# A nanobody against an AraC-type domain, mutation by mutation

A valine in one of the target's strands met the nanobody in two ways at once, through a backbone hydrogen bond and through packing against a tyrosine. The target was an AraC-type arabinose-binding/dimerisation domain-containing protein. All structures and binding changes described here were computed, and none was measured in the lab.

Target sequence: MIKAYKLYTDADGNSRVATGYVPDRKNLDTYQLEFKETPSPASYDWHTAPFLQYVLTLTGTLEFTTSTGEVFIIQPGDVLLAADLTGKGHKWRLLDEHPWKRAYVRLRNLEDASFMEDETAP

Starting nanobody: QVQLVESGGGLVQAGGSLRLSCAASGFDGSIDIMAWYRQAPGKQRELVAAILPSGSTFYADFVKGRFTISRGNAKNTVYLQMNSLSVEDTAVYYCATLIKTRTGLYKRYWGQGTQVTVSS

Residues are numbered sequentially along each chain, without an antibody scheme. In the binder's CDR3 loop, Tyr106 met that valine, Val71, and the target's Ile73. Leu105 rested on target Val17, while Leu98 and Arg108 engaged target Glu63. Ile33 in CDR1 also touched Ile73, and Phe58 in CDR2 lay against the target's loops. Each variant was built on the template, meaning the best design so far.

## F58T+L105V

Two binder side chains were made smaller: Phe58, which had packed against target Pro41, Leu95 and Asp96, and Leu105, which had touched target Val17. Predicted affinity decreased, and the starting design remained the template. The variant could not be placed reliably on the target. Reduced hydrophobic packing was a plausible cause, but either mutation could have been responsible.

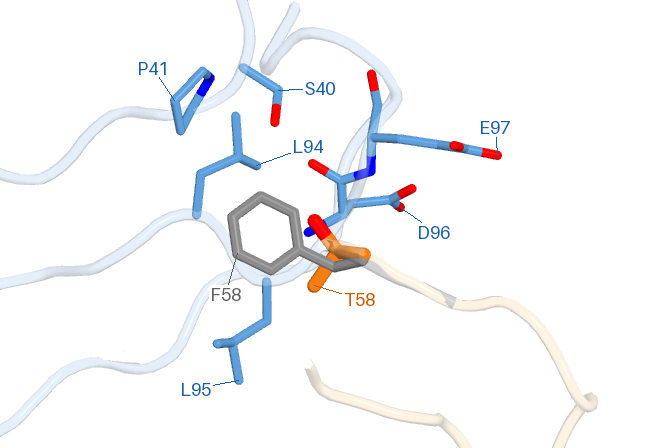
F58T overlaid on the template's pose, with the old side chain gray, the new one orange and target residues, including Pro41, Leu95 and Asp96, blue. Each close-up shows one of several predicted models, with close polar atoms joined by dashes; a bond that most other predictions lack is treated as absent in the text.

## T103A+Y106S

In CDR3, alanine replaced Thr103, which had only grazed target Thr19, and serine replaced Tyr106, the partner of target Val71 and Ile73. The pair was predicted to impair binding and was dropped. No dependable binding geometry emerged. Removing a ring from two hydrophobic neighbours seemed the likelier cause, although the mutations were not separated.

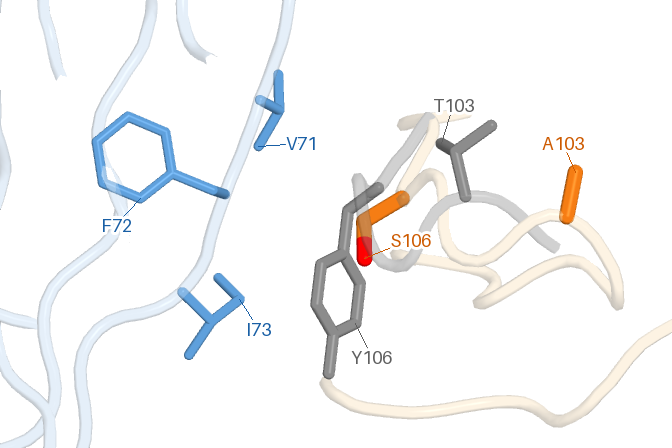
T103A+Y106S overlaid on the template's pose, beside target Val71, Phe72 and Ile73.

## T57R

Thr57 in CDR2, in marginal contact with target Glu97, became arginine. Predicted affinity increased greatly, and this variant became the template.

The backbone of Arg57 formed a hydrogen bond with that of Glu97. Binder Ser56 also gained a hydrogen bond to target Asp96, and binder Leu105 reached target Glu70. Because the new bond at position 57 used the main chain, arginine may have helped by settling the loop against the target. Its positive charge could also have suited this acidic stretch, though no salt bridge appeared.

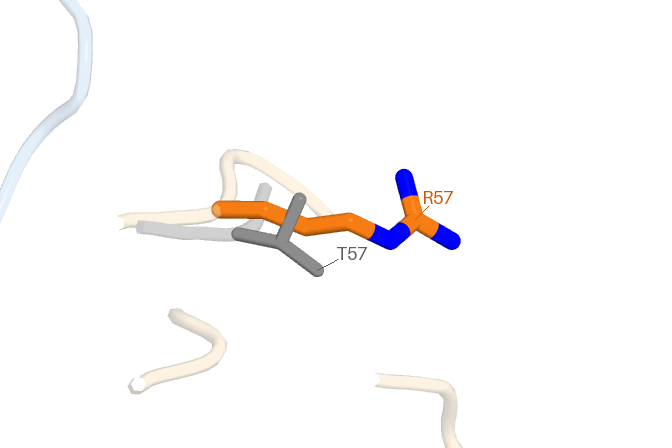
T57R, with no target residue near enough to be drawn.

## Y106N

Asparagine took the place of binder Tyr106, which now lay against target Val71, Phe72 and Ile73. Predicted affinity was much lower, so the tyrosine stayed. The variant's position on the target was uncertain. Asparagine could in principle have made the same backbone bond, which suggested that its short, polar side chain was a poor substitute for a ring on this hydrophobic strand.

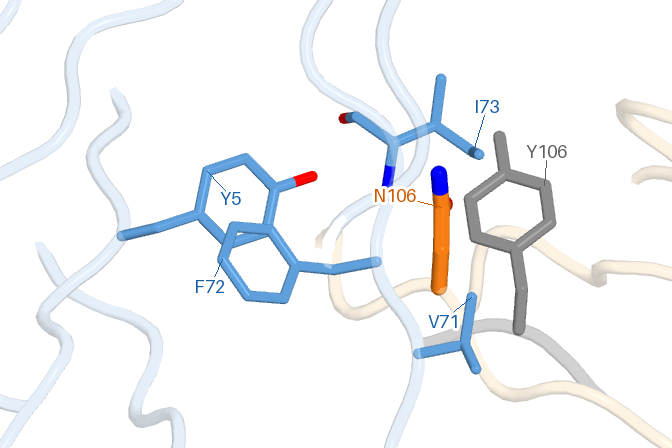
Y106N near target Tyr5, Val71, Phe72 and Ile73.

## L98Y+Y106M

Binder Leu98, which had leaned on target Glu63, became tyrosine, while Tyr106, over target Val71 to Ile73, became methionine. Predicted affinity decreased sharply, and neither mutation was kept. There was no reliable complex to inspect. Methionine, though hydrophobic, may have lacked the flat surface of a ring, or the larger residue at 98 may have crowded its neighbours.

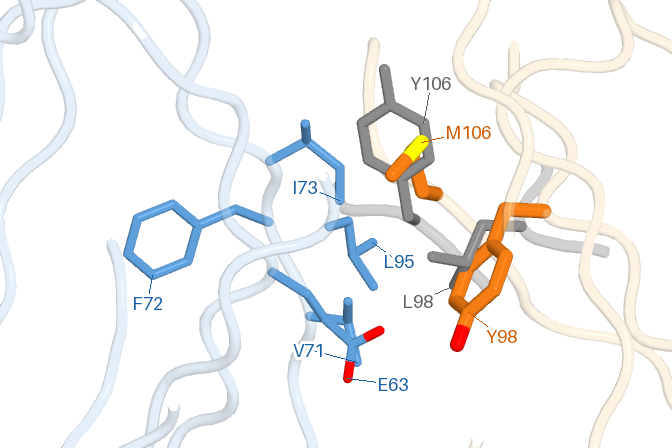
L98Y+Y106M overlaid on the template's pose, near target Glu63, Val71, Phe72 and Ile73.

## S56H+R57L

This variant altered two CDR2 neighbours: Ser56, hydrogen-bonded to target Asp96, and Arg57, linked backbone to backbone with target Glu97. It was predicted to impair binding severely and was set aside. Its contacts could not be assigned with confidence. Histidine may have been too large for serine's place, and leucine removed a positive charge beside an acidic loop, so both could have contributed.

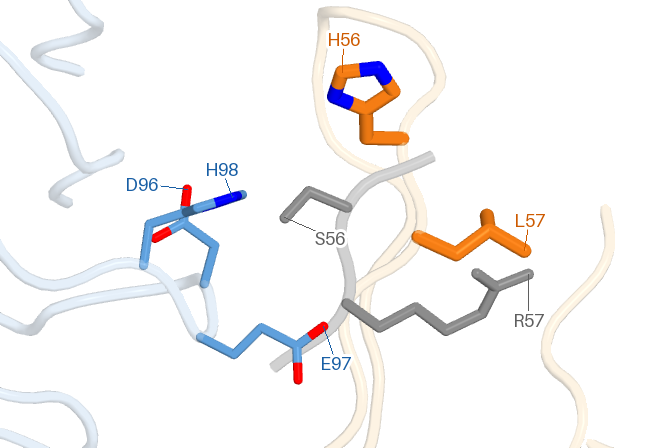
S56H+R57L beside target Asp96, Glu97 and His98.

## I33V

Ile33 in CDR1, by now touching both Ile73 and Leu95 of the target, was shortened by one carbon to valine. Predicted affinity was far lower, and the template was retained. Val33 still reached Leu95 but no longer packed against Ile73. The full length of isoleucine was apparently needed to span these two hydrophobic side chains, a reminder that a chemically conservative mutation can be costly.

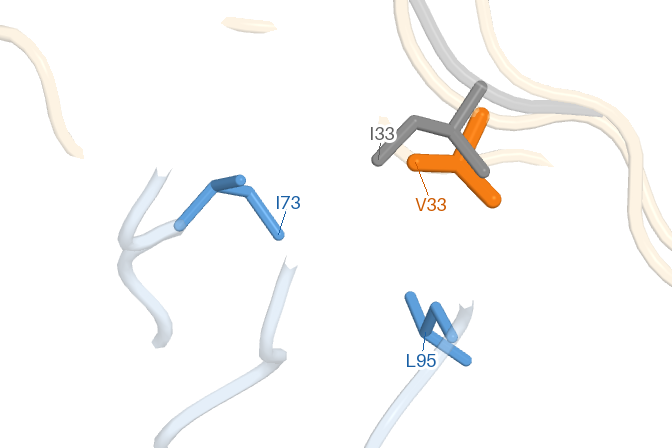
I33V with target Ile73 and Leu95.

## G104N

Gly104 in CDR3, which had just brushed target Tyr5, became asparagine. The mutation was predicted to impair binding strongly and was not carried forward. Asn104 made only glancing contact with target Lys3 and Tyr5, and binder Leu105 lost its packing against target Glu70. These small changes hardly explained so large an effect. Glycine adopts backbone angles that are difficult for most residues, so the loop's shape may have depended on it.

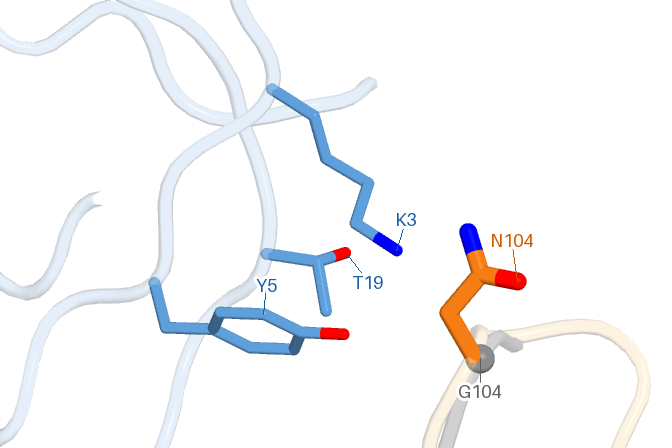
G104N near target Lys3, Tyr5 and Thr19.

## S56I

Binder Ser56, the hydrogen-bond partner of target Asp96, was changed on its own to isoleucine. Predicted affinity decreased steeply, and serine stayed. The nanobody had no well-defined placement. Isoleucine both removed a hydroxyl and added branched bulk, and a lack of room beside the target's acidic loop would have fitted the earlier histidine variant too.

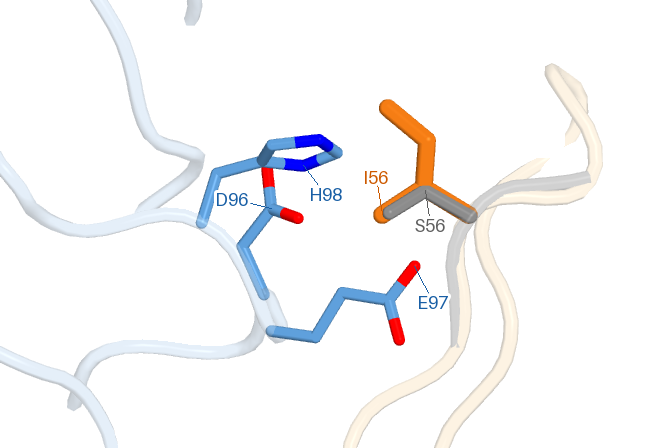
S56I overlaid on the template's pose, beside target Asp96, Glu97 and His98.

## L105M

Methionine replaced binder Leu105, which had rested against target Val17 and Glu70. Predicted affinity was much lower, leaving the template unchanged. No trustworthy set of contacts was obtained. Since the two side chains are similar in size and both hydrophobic, leucine's branched shape probably mattered here.

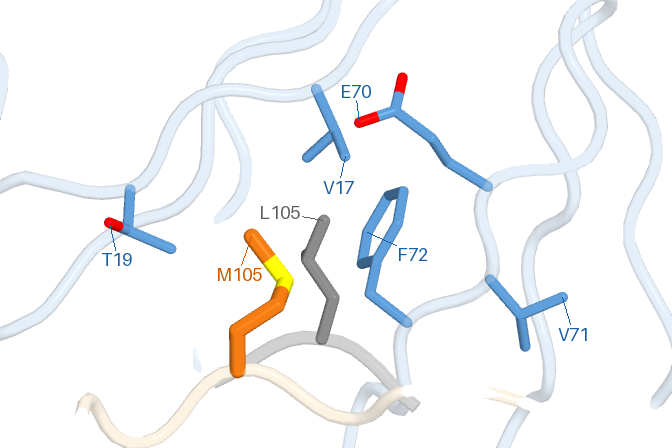
L105M among target Val17, Thr19, Glu70 and Phe72.

## I33W

Binder Ile33, in contact with target Ile73 and Leu95, was enlarged to tryptophan. This was predicted to impair binding greatly, and isoleucine was kept. The bound arrangement was unresolved, but the double ring was probably too big for the space. Together with the valine variant, this suggested a narrow size preference at position 33.

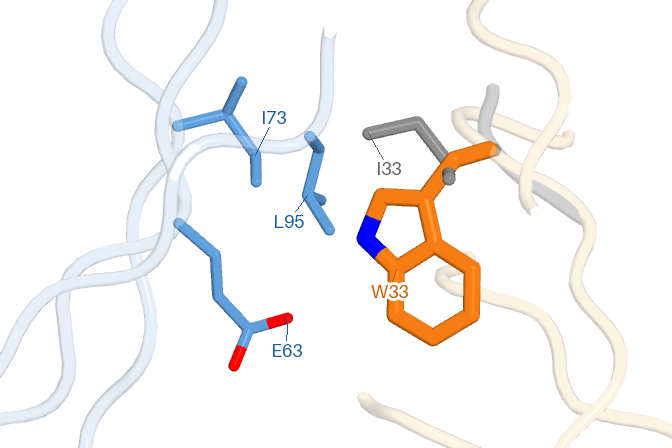
I33W overlaid on the template's pose, near target Glu63, Ile73 and Leu95.

## G29V+F58V

Valine was introduced at two binder positions: Gly29 in CDR1, which had no consistent target contact, and Phe58, which had covered target Pro41, Leu95 and Asp96. Predicted affinity increased, and both mutations joined T57R in the template.

Val29 also lacked a steady partner, while Val58 kept Pro41 and Leu95 but let go of Asp96. Binder Ser56 gained packing against target Glu97 and a hydrogen bond to its backbone, and the backbone of binder Arg57 made a new bond to Glu97. Framework Asp61 lost contact with Pro41. A smaller hydrophobic residue at 58 may have let CDR2 sit closer, although an indirect effect of Val29 could not be excluded.

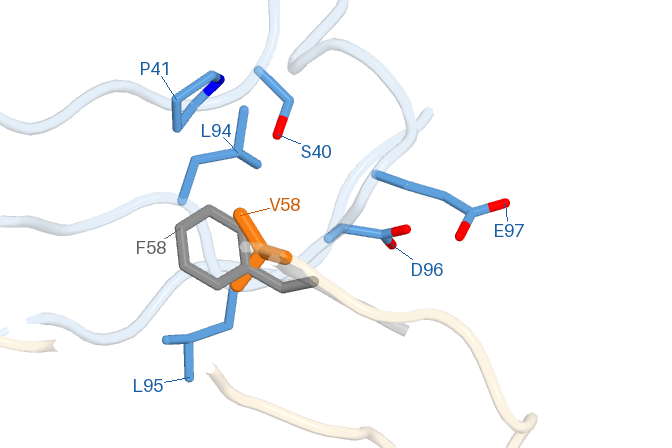
F58V with target residues including Pro41, Leu95, Asp96 and Glu97.

## Y59W+L105G

Binder Tyr59, which had skimmed target Pro41, became tryptophan, and Leu105, on target Val17 and Glu70, became glycine. Predicted affinity was far lower, and the pair was discarded. The complex could not be modelled with confidence. Removing the leucine side chain probably cost packing and loosened CDR3, though the larger ring at 59 may also have interfered.

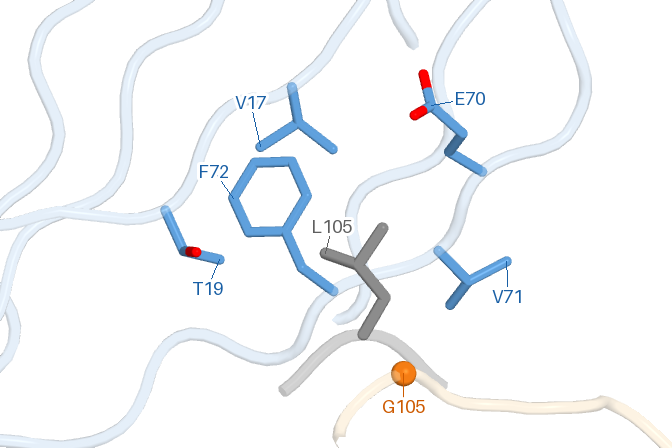
L105G overlaid on the template's pose, near target Val17, Thr19, Glu70 and Phe72.

## D32N

Asp32 in CDR1, which had no persistent contact with the target, became its neutral counterpart, asparagine. The mutation was predicted to improve binding and entered the template. Asn32 had no steady partner either, so the contacts did not explain the gain. One possibility was that removing a negative charge eased long-range repulsion from a site rich in acidic residues.

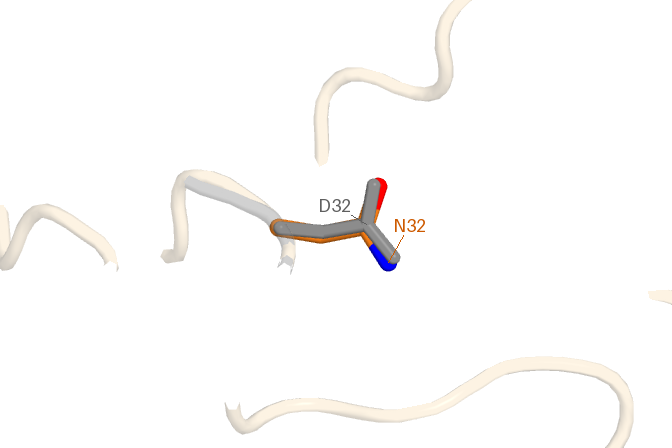
D32N, with no target residue within drawing distance.

## S56G

Glycine replaced binder Ser56, which had hydrogen-bonded to target Asp96 and to the backbone of Glu97, besides packing against the latter. Predicted affinity was essentially unchanged, and the template kept serine.

Gly56 only lightly touched target Leu95, Asp96 and Glu97. Binder Val58 gained contact with Asp96, while binder Ile33, Leu105 and Tyr106 lost target Leu95, Glu70 and Phe72, respectively. Serine's hydrogen bonds thus appeared dispensable. Set against the isoleucine variant, this suggested that small size mattered more at 56.

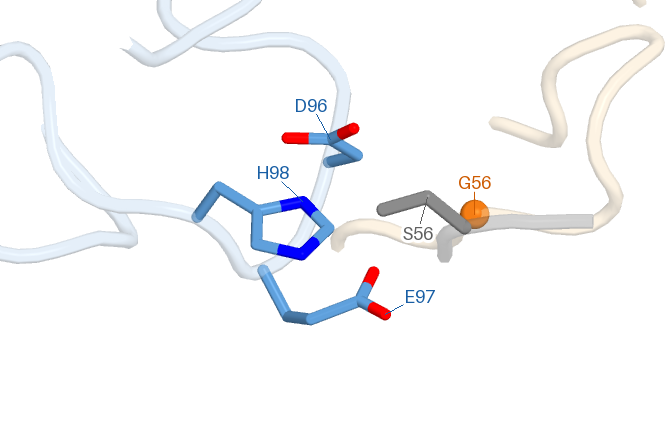
S56G beside target Asp96, Glu97 and His98.

## V58Y+R108I

Binder Val58, against target Pro41 and Leu95, became tyrosine, and Arg108, which had formed a salt bridge with target Glu63, became isoleucine. Predicted affinity decreased greatly, and neither was adopted.

Tyr58 kept both partners, but Ile108 scarcely reached Glu63, and binder Ile33 lost Leu95. The missing salt bridge was the most direct explanation, since isoleucine cannot pair with a carboxylate. Renewed bulk at 58 may have shared the blame.

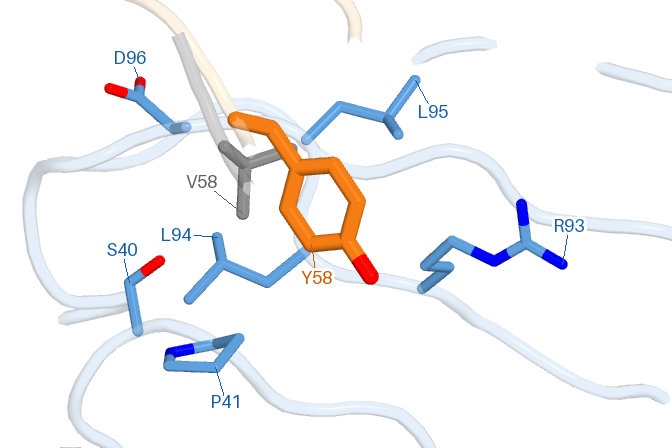
V58Y with target residues including Pro41, Arg93 and Leu95.

## Y106F

Binder Tyr106, lying along target Val71, Phe72 and Ile73, lost its hydroxyl to become phenylalanine. Predicted affinity stayed about the same, and tyrosine remained in the template. Phe106 preserved the backbone bond to Val71 and the packing with Val71 and Ile73, though not with Phe72. In light of the earlier replacements here, the aromatic ring seemed to be the important feature.

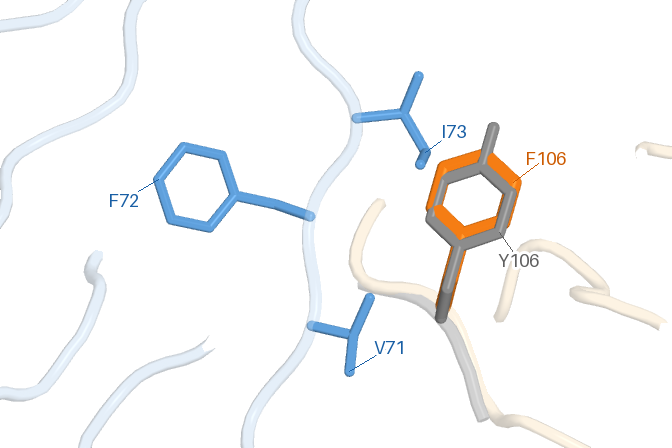
Y106F against target Val71, Phe72 and Ile73.

## I33V+L105I

Binder Ile33, touching target Ile73 and Leu95, became valine, and Leu105, touching target Val17 and Glu70, became isoleucine. Predicted affinity was lower, and the template stood. Val33 held only Leu95, and Ile105 only Val17. I33V alone had been unfavorable in an earlier template and could have accounted for the decline, leaving the effect of L105I uncertain.

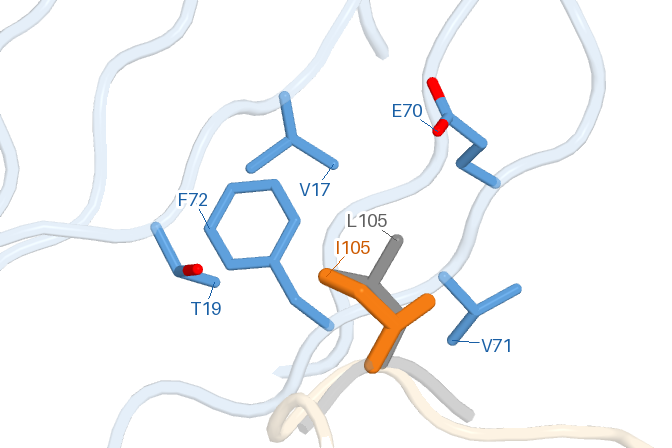
L105I among target Val17, Thr19, Glu70 and Phe72.

## G29V+D32N+T57R+F58V

The best design of the series carried these four mutations, and its predicted affinity was far higher than that of the starting nanobody. Its interface was modelled with confidence.

Final sequence: QVQLVESGGGLVQAGGSLRLSCAASGFDVSINIMAWYRQAPGKQRELVAAILPSGSRVYADFVKGRFTISRGNAKNTVYLQMNSLSVEDTAVYYCATLIKTRTGLYKRYWGQGTQVTVSS

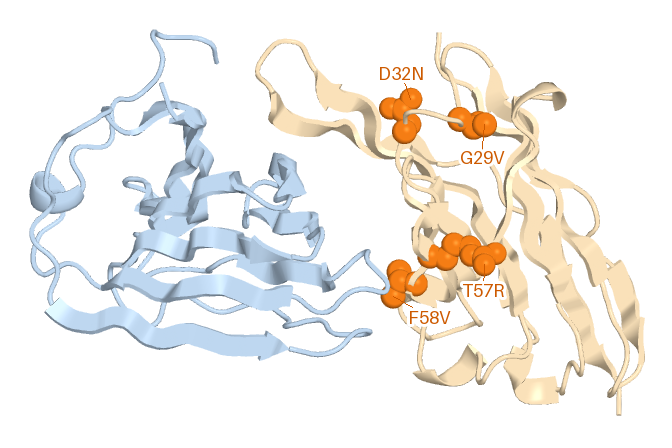
The whole final complex, with the target pale blue, the binder pale orange and side chains that differ from the start as orange spheres.

## What this target wanted from a binder

Along the target's strands, the predictions favored closely fitted hydrophobic side chains. Binder position 106 did best with an aromatic ring, tyrosine or phenylalanine, over target Val71 and Ile73, with its backbone bonded to Val71. Isoleucine at 33 spanned target Ile73 and Leu95, and leucine at 105 suited target Val17, with glycine preferred next door at 104. The binder's Leu98 and Arg108 met target Glu63, the arginine through a salt bridge, although each was changed only alongside another mutation.

At the target's acidic loop, the predictions favored a CDR2 with serine or glycine at 56 and arginine at 57, whose backbone bonded to target Glu97. Valine at 58, against target Pro41 and Leu95, was favored in combination with valine at 29. Asparagine was preferred to aspartate at binder position 32, despite making no steady contact.

The predictions argued against bulk at binder position 56, a smaller or much larger residue at 33, a non-aromatic residue at 106, asparagine at 104 and even so mild an exchange as methionine at 105.